The target is UPF0235 protein ENI68_04025, from Gammaproteobacteria.

Target sequence: MTGATFYYWQGKTLVLRLHVQPRASRDEFCGLYGDSLKVRITAPPADGKANRHLRKYLATVFQVPTSRVNLLRGASSRSKQFTIENPRQLPGAIQPPNLKPRA

Starting nanobody (VHH), numbered sequentially rather than by an antibody scheme: QVQLVESGGGMVQPGGSLRLSCAASGFTFSKYDMSWVRRAPGKGPEWVSTIWSDGGEKNYADSVKGRFTISRDNAKNTLYLQMNSLKPEDTALYYCAAFIGSKMEFHWGQGTQVTVSS

Backbone model:
């Protein structure tokens, strides 16, 4: 299966589209939901707790400080977009950006 | 090695039904949510449905809601898709997909062809 549905690159910044299921028993990525990646998190949905939890979780997954993970869209929605600046680790489902090979 | 083998596709008339199966091996099937994804000729992948690892929650694309039912049998390591009221636009190669969240890796089989035509 080819084609990226849940992410794109803006230079060295990864943009992720997520569909969030709160109040789960554990944090985990679960697969496709539309043009988003479904993610289960333990945090409740209210008072920005889900957003703060996701920032920390994504920072761990992509091996960056939380200051490099920012909510772009969806502060009060289950459909969210996050940016990850210059991720140090890319999971297999995400291809690196198409950058020029010469510096 | 993760293996997923889809079956049950075929040719049917509009309004007909098919039941797809996906035999899973090489991972602890009951720990992972499972999805069906389809690819129509000349098109990119389209998500169809997802079922939670325990079978508790099921989600569908709007285009298939009310016509398709996802299910799983964790004792048999098998995922199912019951497809009713089939339409020509349902014609596609249907893939069973597993997402290994700790590695963020997709695994899918070779797919099973569903063709809906008069």
């Amino acid at each position: 299966m080819t084609g990226a549905t849940f992410y794109y690159w803006q230079g060295k910044t990864l943009v992720l589209r997520l569909h969030v299921q709160p109040r789960a028993s554990r944090d985990e990525f679960c697969g496709l939901y539309g043009d988003s990646l479904k993610v289960r998190i333990t945090a409740p949905p209210a008072d920005g707790k889900a957003n703060r939890h996701l920032r920390k979780y994504l920072a761990t997954v992509f091996q960056v400080p939380t200051s490099r993970v920012n909510l772009l869209r969806g502060a009060s929605s289950r459909s969210k977009q996050f940016t990850i600046e210059n991720p140090r680790q890319l999971p297999g489902a995400i291809q690196p950006p198409n950058l020029k090979p010469r510096a | 090695q993760v293996q997923l083998v889809e079956s049950g596709g075929g040719m049917v008339q509009p309004g007909g039904s098919l039941r797809l199966s996906c035999a899973a091996s090489g991972f602890t099937f009951s720990k992972y949510d499972m999805s069906w994804v389809r690819r129509a000729p000349g098109k990119g992948p389209e998500w169809v449905s997802t079922i939670w690892s325990d079978g508790g929650e099921k989600n569908y694309a709007d285009s298939v809601k009310g016509r398709f039912t996802i299910s799983r049998d964790n004792a048999k390591n098998t995922l199912y898709l019951q497809m009713n009221s089939l339409k020509p636009e349902d014609t596609a190669l249907y893939y069973c997909a597993a997402f290994i969240g700790s590695k963020m890796e997709f695994h899918w089989g070779q797919g099973t062809q569903v063709t809906v035509s008069s």

All structures and effects on binding here are computed, not measured, and reflect how a predictive model judges each interface.

## Variant 1: D33M and E57T

D33M in CDR1 with E57T in CDR2 is predicted to be neutral. The binder's D33 only grazes target C30, K38 and R40, and methionine settles against C30 instead. Position 57 has no consistent contact with either side chain. The starting design remains the template, the best sequence so far and the basis for the next variant.

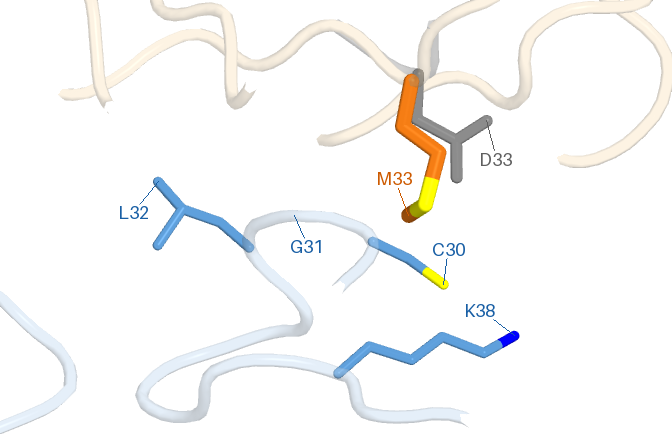
D33M near target C30, G31, L32 and K38, with the old binder overlaid on the new pose (old side chain gray, new orange, target residues blue). Dashes in these pictures mark polar contacts in a single prediction; the discussion ignores those that don't recur across predictions.

## Variant 2: F99L

F99L in CDR3 is predicted to be strongly beneficial. Phenylalanine lies against target F29, C30, G31, L37 and A93, while leucine keeps only the F29 to G31 stretch. Nearby, binder K103 gains a backbone hydrogen bond with target G92, binder E105 also meets G92, and binder F106 reaches target L37. The smaller hydrophobic side chain probably lets the whole loop seat better. This becomes the template.

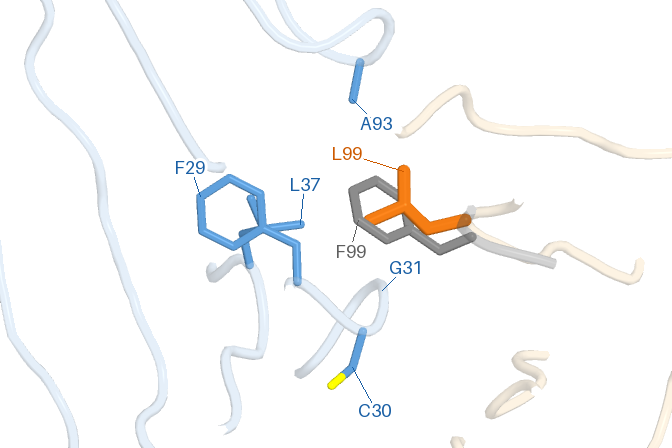
F99L with target F29, C30, G31, L37 and A93.

## Variant 3: D33T

D33T is predicted to destabilize the complex severely and is dropped. In the new template, binder D33 forms salt bridges with target K38 and R40. Threonine has no charge to offer this basic pair, which may be why the variant cannot be placed reliably on the target.

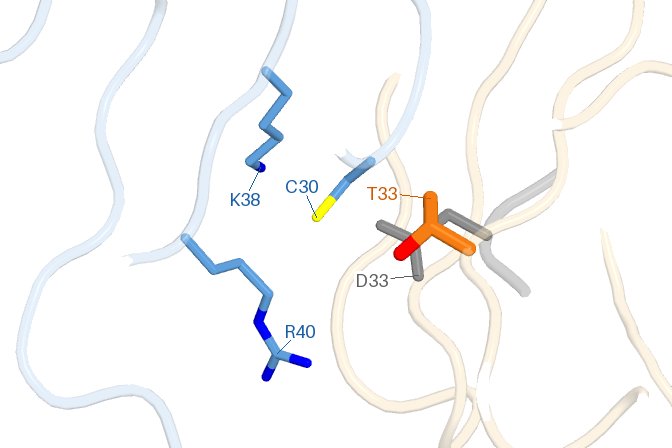
D33T with target C30, K38 and R40.

## Variant 4: S53Y

The CDR2 mutation S53Y is predicted to be tolerated, with no net gain. Serine has no lasting contact, whereas tyrosine reaches target R40. Meanwhile, binder framework residue P45 loses touch with target T2, possibly offsetting the addition. The template is unchanged.

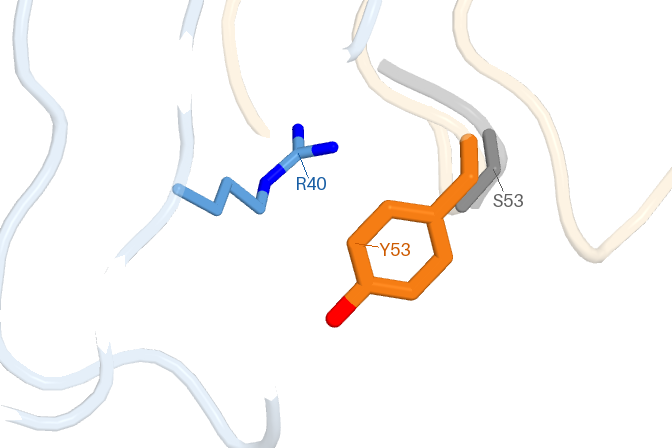
S53Y and target R40.

## Variant 5: F106Y

In CDR3, F106Y is predicted to be highly damaging. The phenylalanine sits among target F6, G31, L32, L37 and A93, a largely nonpolar patch where burying a hydroxyl could be costly. The tyrosine variant has no dependable binding geometry in which to check that idea, and F106 stays.

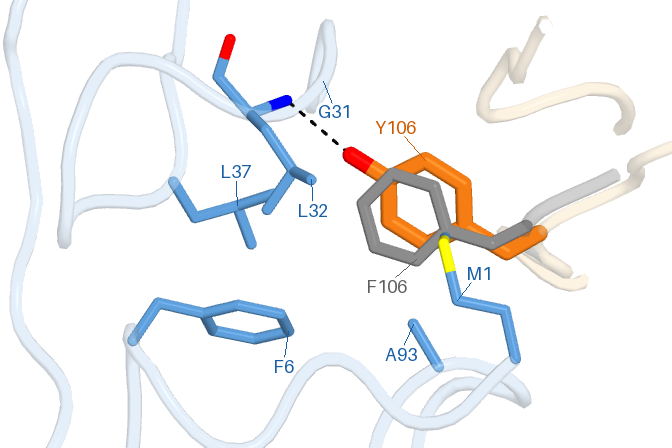
F106Y with target M1, F6, G31, L32, L37 and A93.

## Variant 6: D33A

D33A is predicted to be strongly deleterious and is not kept. Alanine removes the carboxylate that pairs with target K38 and R40, and the binder's placement becomes uncertain. Together with the threonine result, this suggests that being small or polar is not enough here.

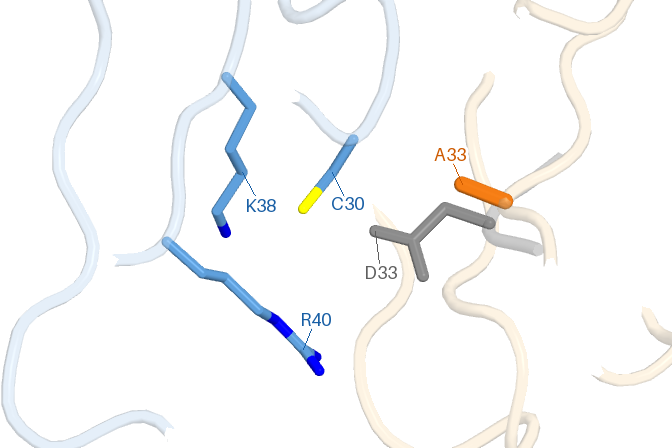
D33A beside target C30, K38 and R40.

## Variant 7: S35Y and L99F

Combining S35Y in CDR1 with the reversion L99F is predicted to destabilize the complex greatly. In the template, binder S35 just brushes target L32, and L99 rests on target F29, C30 and G31. Both mutations add bulk, so crowding is plausible, but no clear pose emerges and the tyrosine's share is unknown. Neither is retained.

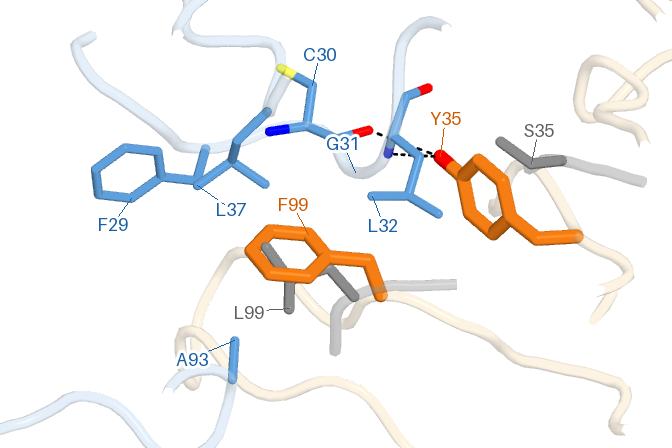
S35Y and L99F with target F29, C30, G31, L32, L37 and A93.

## Variant 8: W52Y and M104R

W52Y in CDR2 plus M104R in CDR3 is predicted to be very damaging, so the template stands. Tyrosine keeps the tryptophan's contact with target Q21 and adds K38. Arginine gains a salt bridge to target E28 and a hydrogen bond to the F29 backbone, but gives up methionine's packing on F29 and P91 and its backbone bond with G92. Binder P45 also leaves target T2. The new polar bonds may not repay the lost packing, though neither mutation is tested alone.

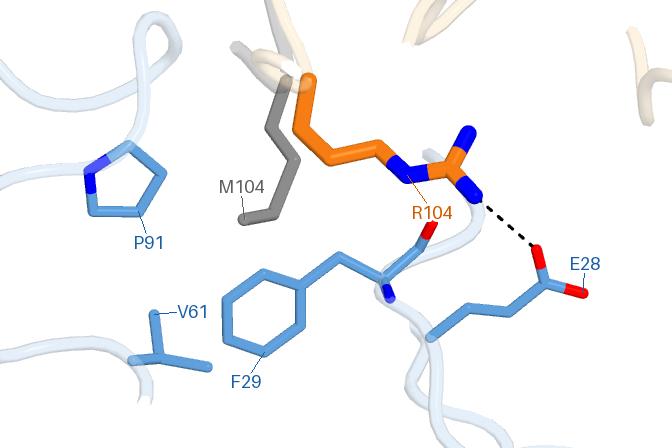
M104R with target E28, F29, V61 and P91.

## Variant 9: D33M and S35N

The CDR1 pair D33M and S35N is predicted to be severely deleterious and is discarded. No reliable pose shows what replaces the light touch of binder S35 on target L32. Methionine at 33 is tolerated in variant 1, but here it removes established salt bridges to target K38 and R40. That could explain the difference, although S35N may contribute.

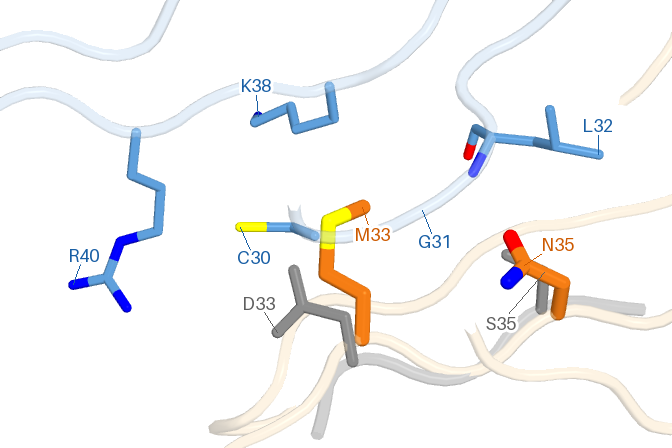
D33M and S35N with target C30, G31, L32, K38 and R40.

## Variant 10: W52D and S102G

W52D in CDR2 with S102G in CDR3 is predicted to stabilize the complex. Tryptophan's contact with target Q21 gives way to an aspartate at the fringe of K38 and R40, while position 102 has no regular partner before or after. Binder E57 gains a salt bridge to target K38 and N59 a hydrogen bond to target Y33, although F106 loses target L37. Extra negative charge should suit the basic patch, and glycine may relax CDR3, but the credit cannot be divided. Both mutations enter the template.

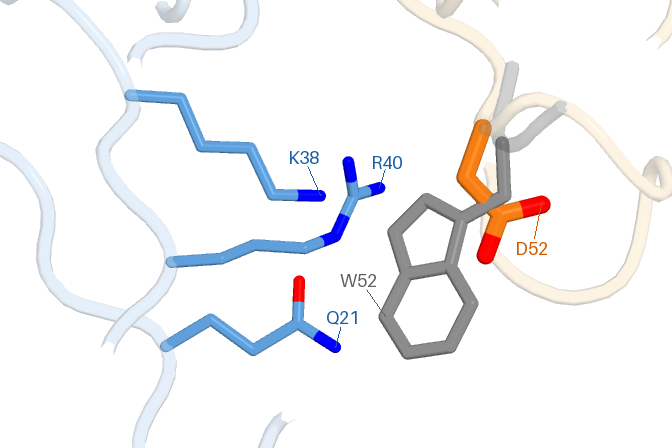
W52D with target Q21, K38 and R40.

## Variant 11: F106Y

On this template, F106Y is predicted to be deleterious. Tyrosine stays against target G31 and L32 and hydrogen bonds to the L32 backbone, yet loses phenylalanine's contacts with target F6 and A93. Satisfying the hydroxyl seems to come at the expense of nonpolar packing, and phenylalanine is kept.

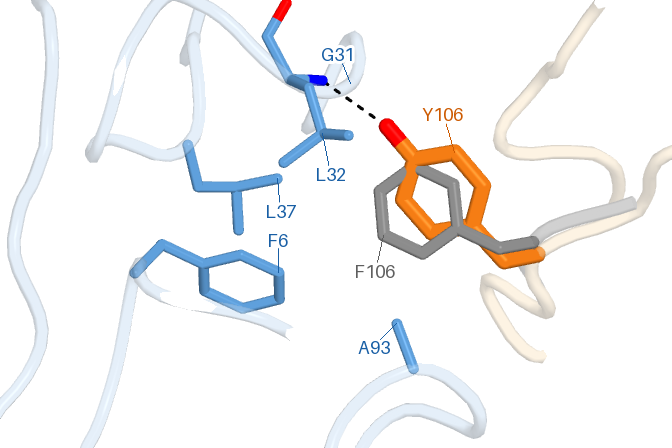
F106Y among target F6, G31, L32, L37 and A93.

## Variant 12: S53Y

S53Y, tried with D52 and G102 in place, is predicted to be advantageous and joins the template. As in variant 4, tyrosine lies against target R40 where serine has no stable contact, but this time nothing is lost elsewhere. Perhaps the ring fits better beside a small aspartate than beside tryptophan. A mutation's value can depend on its background.

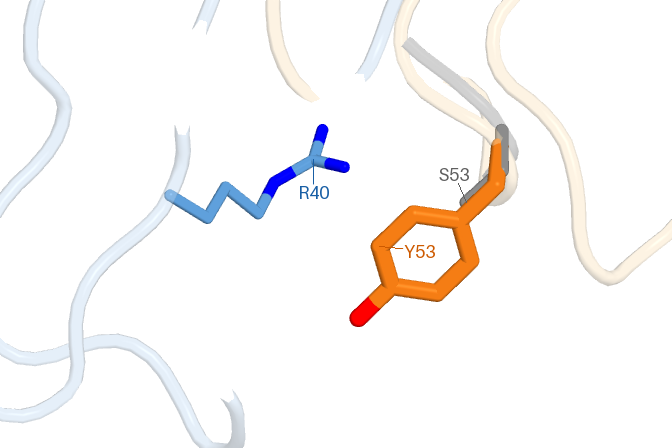
S53Y next to target R40.

## Variant 13: D33Y and E57R

Together, D33Y and E57R are predicted to be highly destabilizing and are set aside. The new tyrosine touches target C30 and K38 but cannot replace the salt bridges to K38 and R40. Arginine at 57 turns an attraction to target K38 into a positive charge close to K38 and R78. Binder D52, which bridges to target K38 and R40 in the current template, loses those links too. The likely cause is the collapse of this charge network.

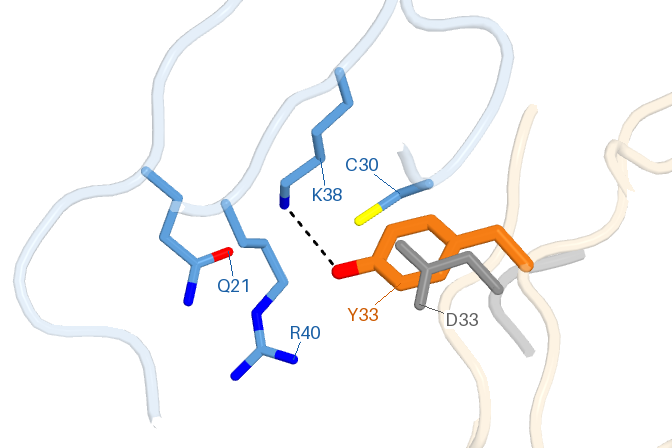
D33Y with target Q21, C30, K38 and R40.

## Variant 14: D33E

D33E is predicted to be strongly damaging. Glutamate preserves the salt bridges to target K38 and R40 and packs against C30 and K38, but binder D52 loses its own bridges to the same pair. The longer side chain apparently disturbs an arrangement in which both acids share these partners. Aspartate stays.

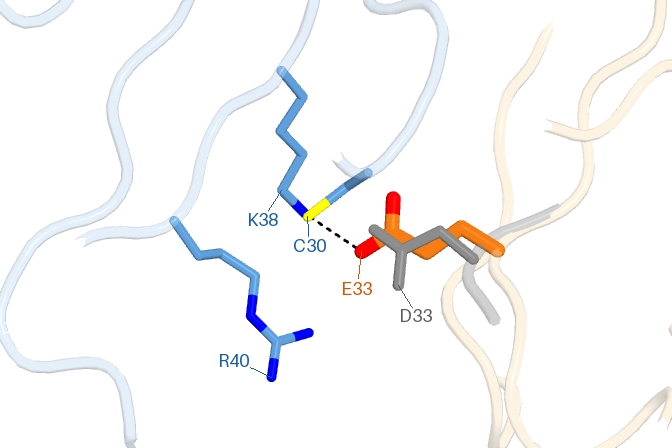
D33E with target C30, K38 and R40.

## Variant 15: N59Y and L99H

A large destabilization is predicted for N59Y in CDR2 with L99H in CDR3. Tyrosine contacts target Y33 and K38 but lacks asparagine's hydrogen bond to Y33. Histidine bonds to the target F29 backbone and loses G31. Binder M104 picks up target L37, while E57 and E105 part from target K38 and G92, respectively. A polar ring at a hydrophobic position and a disturbed charge network are both possible causes. Neither mutation goes forward.

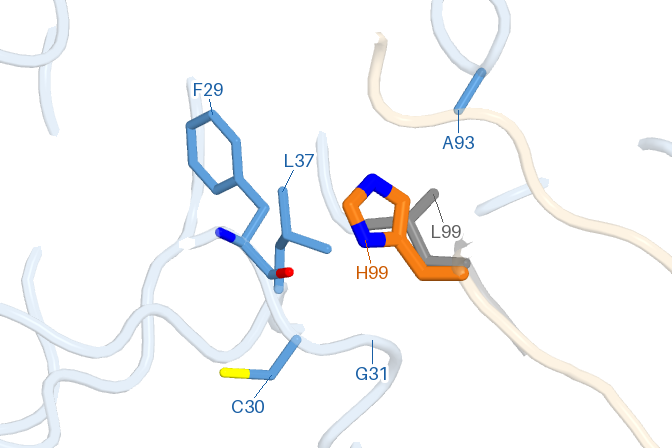
L99H with target F29, C30, G31, L37 and A93.

## Variant 16: K31R and D33K

K31R and D33K, both in CDR1, are predicted to be very deleterious, leaving the template as it is. Binder K31 has no persistent contact, whereas D33K reverses the charge facing target K38 and R40. Repulsion is the natural suspect, but the pose is too uncertain to confirm it.

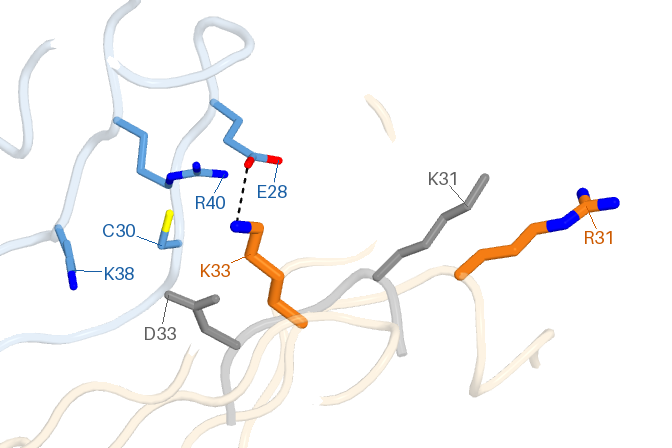
K31R and D33K with target E28, C30, K38 and R40.

## Variant 17: K103N

K103N in CDR3 is predicted to be neutral and is not adopted. The hydrogen bond to target G92 runs between backbones and survives the swap. Binder D33 loses its salt bridge to target K38, and the contacts do not explain why this carries no evident cost.

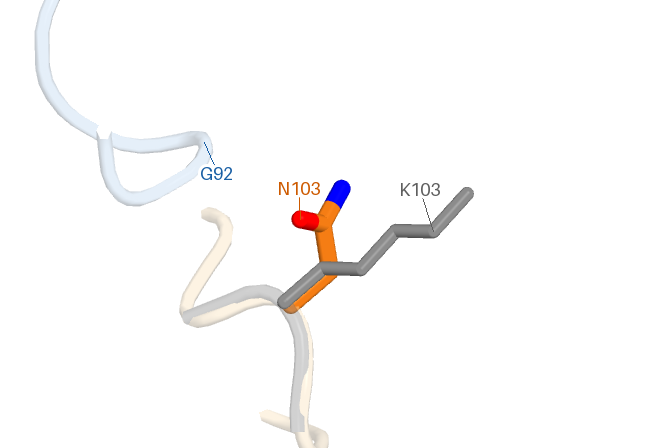
K103N and target G92.

## The final template and what the predictions favor

The best design is variant 12, which carries W52D, S53Y, F99L and S102G and is predicted to form a much more favorable complex than the start.

Final sequence: QVQLVESGGGMVQPGGSLRLSCAASGFTFSKYDMSWVRRAPGKGPEWVSTIDYDGGEKNYADSVKGRFTISRDNAKNTLYLQMNSLKPEDTALYYCAALIGGKMEFHWGQGTQVTVSS

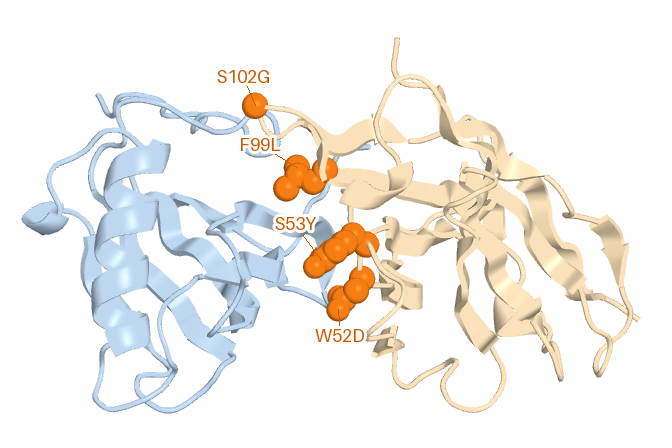
The final complex, with the target pale blue, the binder pale orange and side chains changed from the start as orange spheres.

The predictions favor an acidic cluster facing target K38 and R40, built from binder D33, D52 and E57, with Y53 lying against R40. Once its salt bridges form, position 33 prefers aspartate specifically: neutral replacements and even glutamate are predicted to be damaging, as are variants that put positive charge at 33 or 57.

Along target F29 to L32 and the P91 to A93 loop, the models favor well-fitting nonpolar side chains in CDR3: leucine at 99, phenylalanine at 106 and probably methionine at 104. Binder residues 103 and 104 add backbone hydrogen bonds, and 103 accepts either lysine or asparagine. Binder W47, T50 and N59 cover target L32 to G34, and P45 and W108 meet target M1, though none of these is mutated alone.

On this evidence, avoid extra bulk at 99, a hydroxyl at 106, and trading hydrophobic packing in CDR3 for new polar bonds.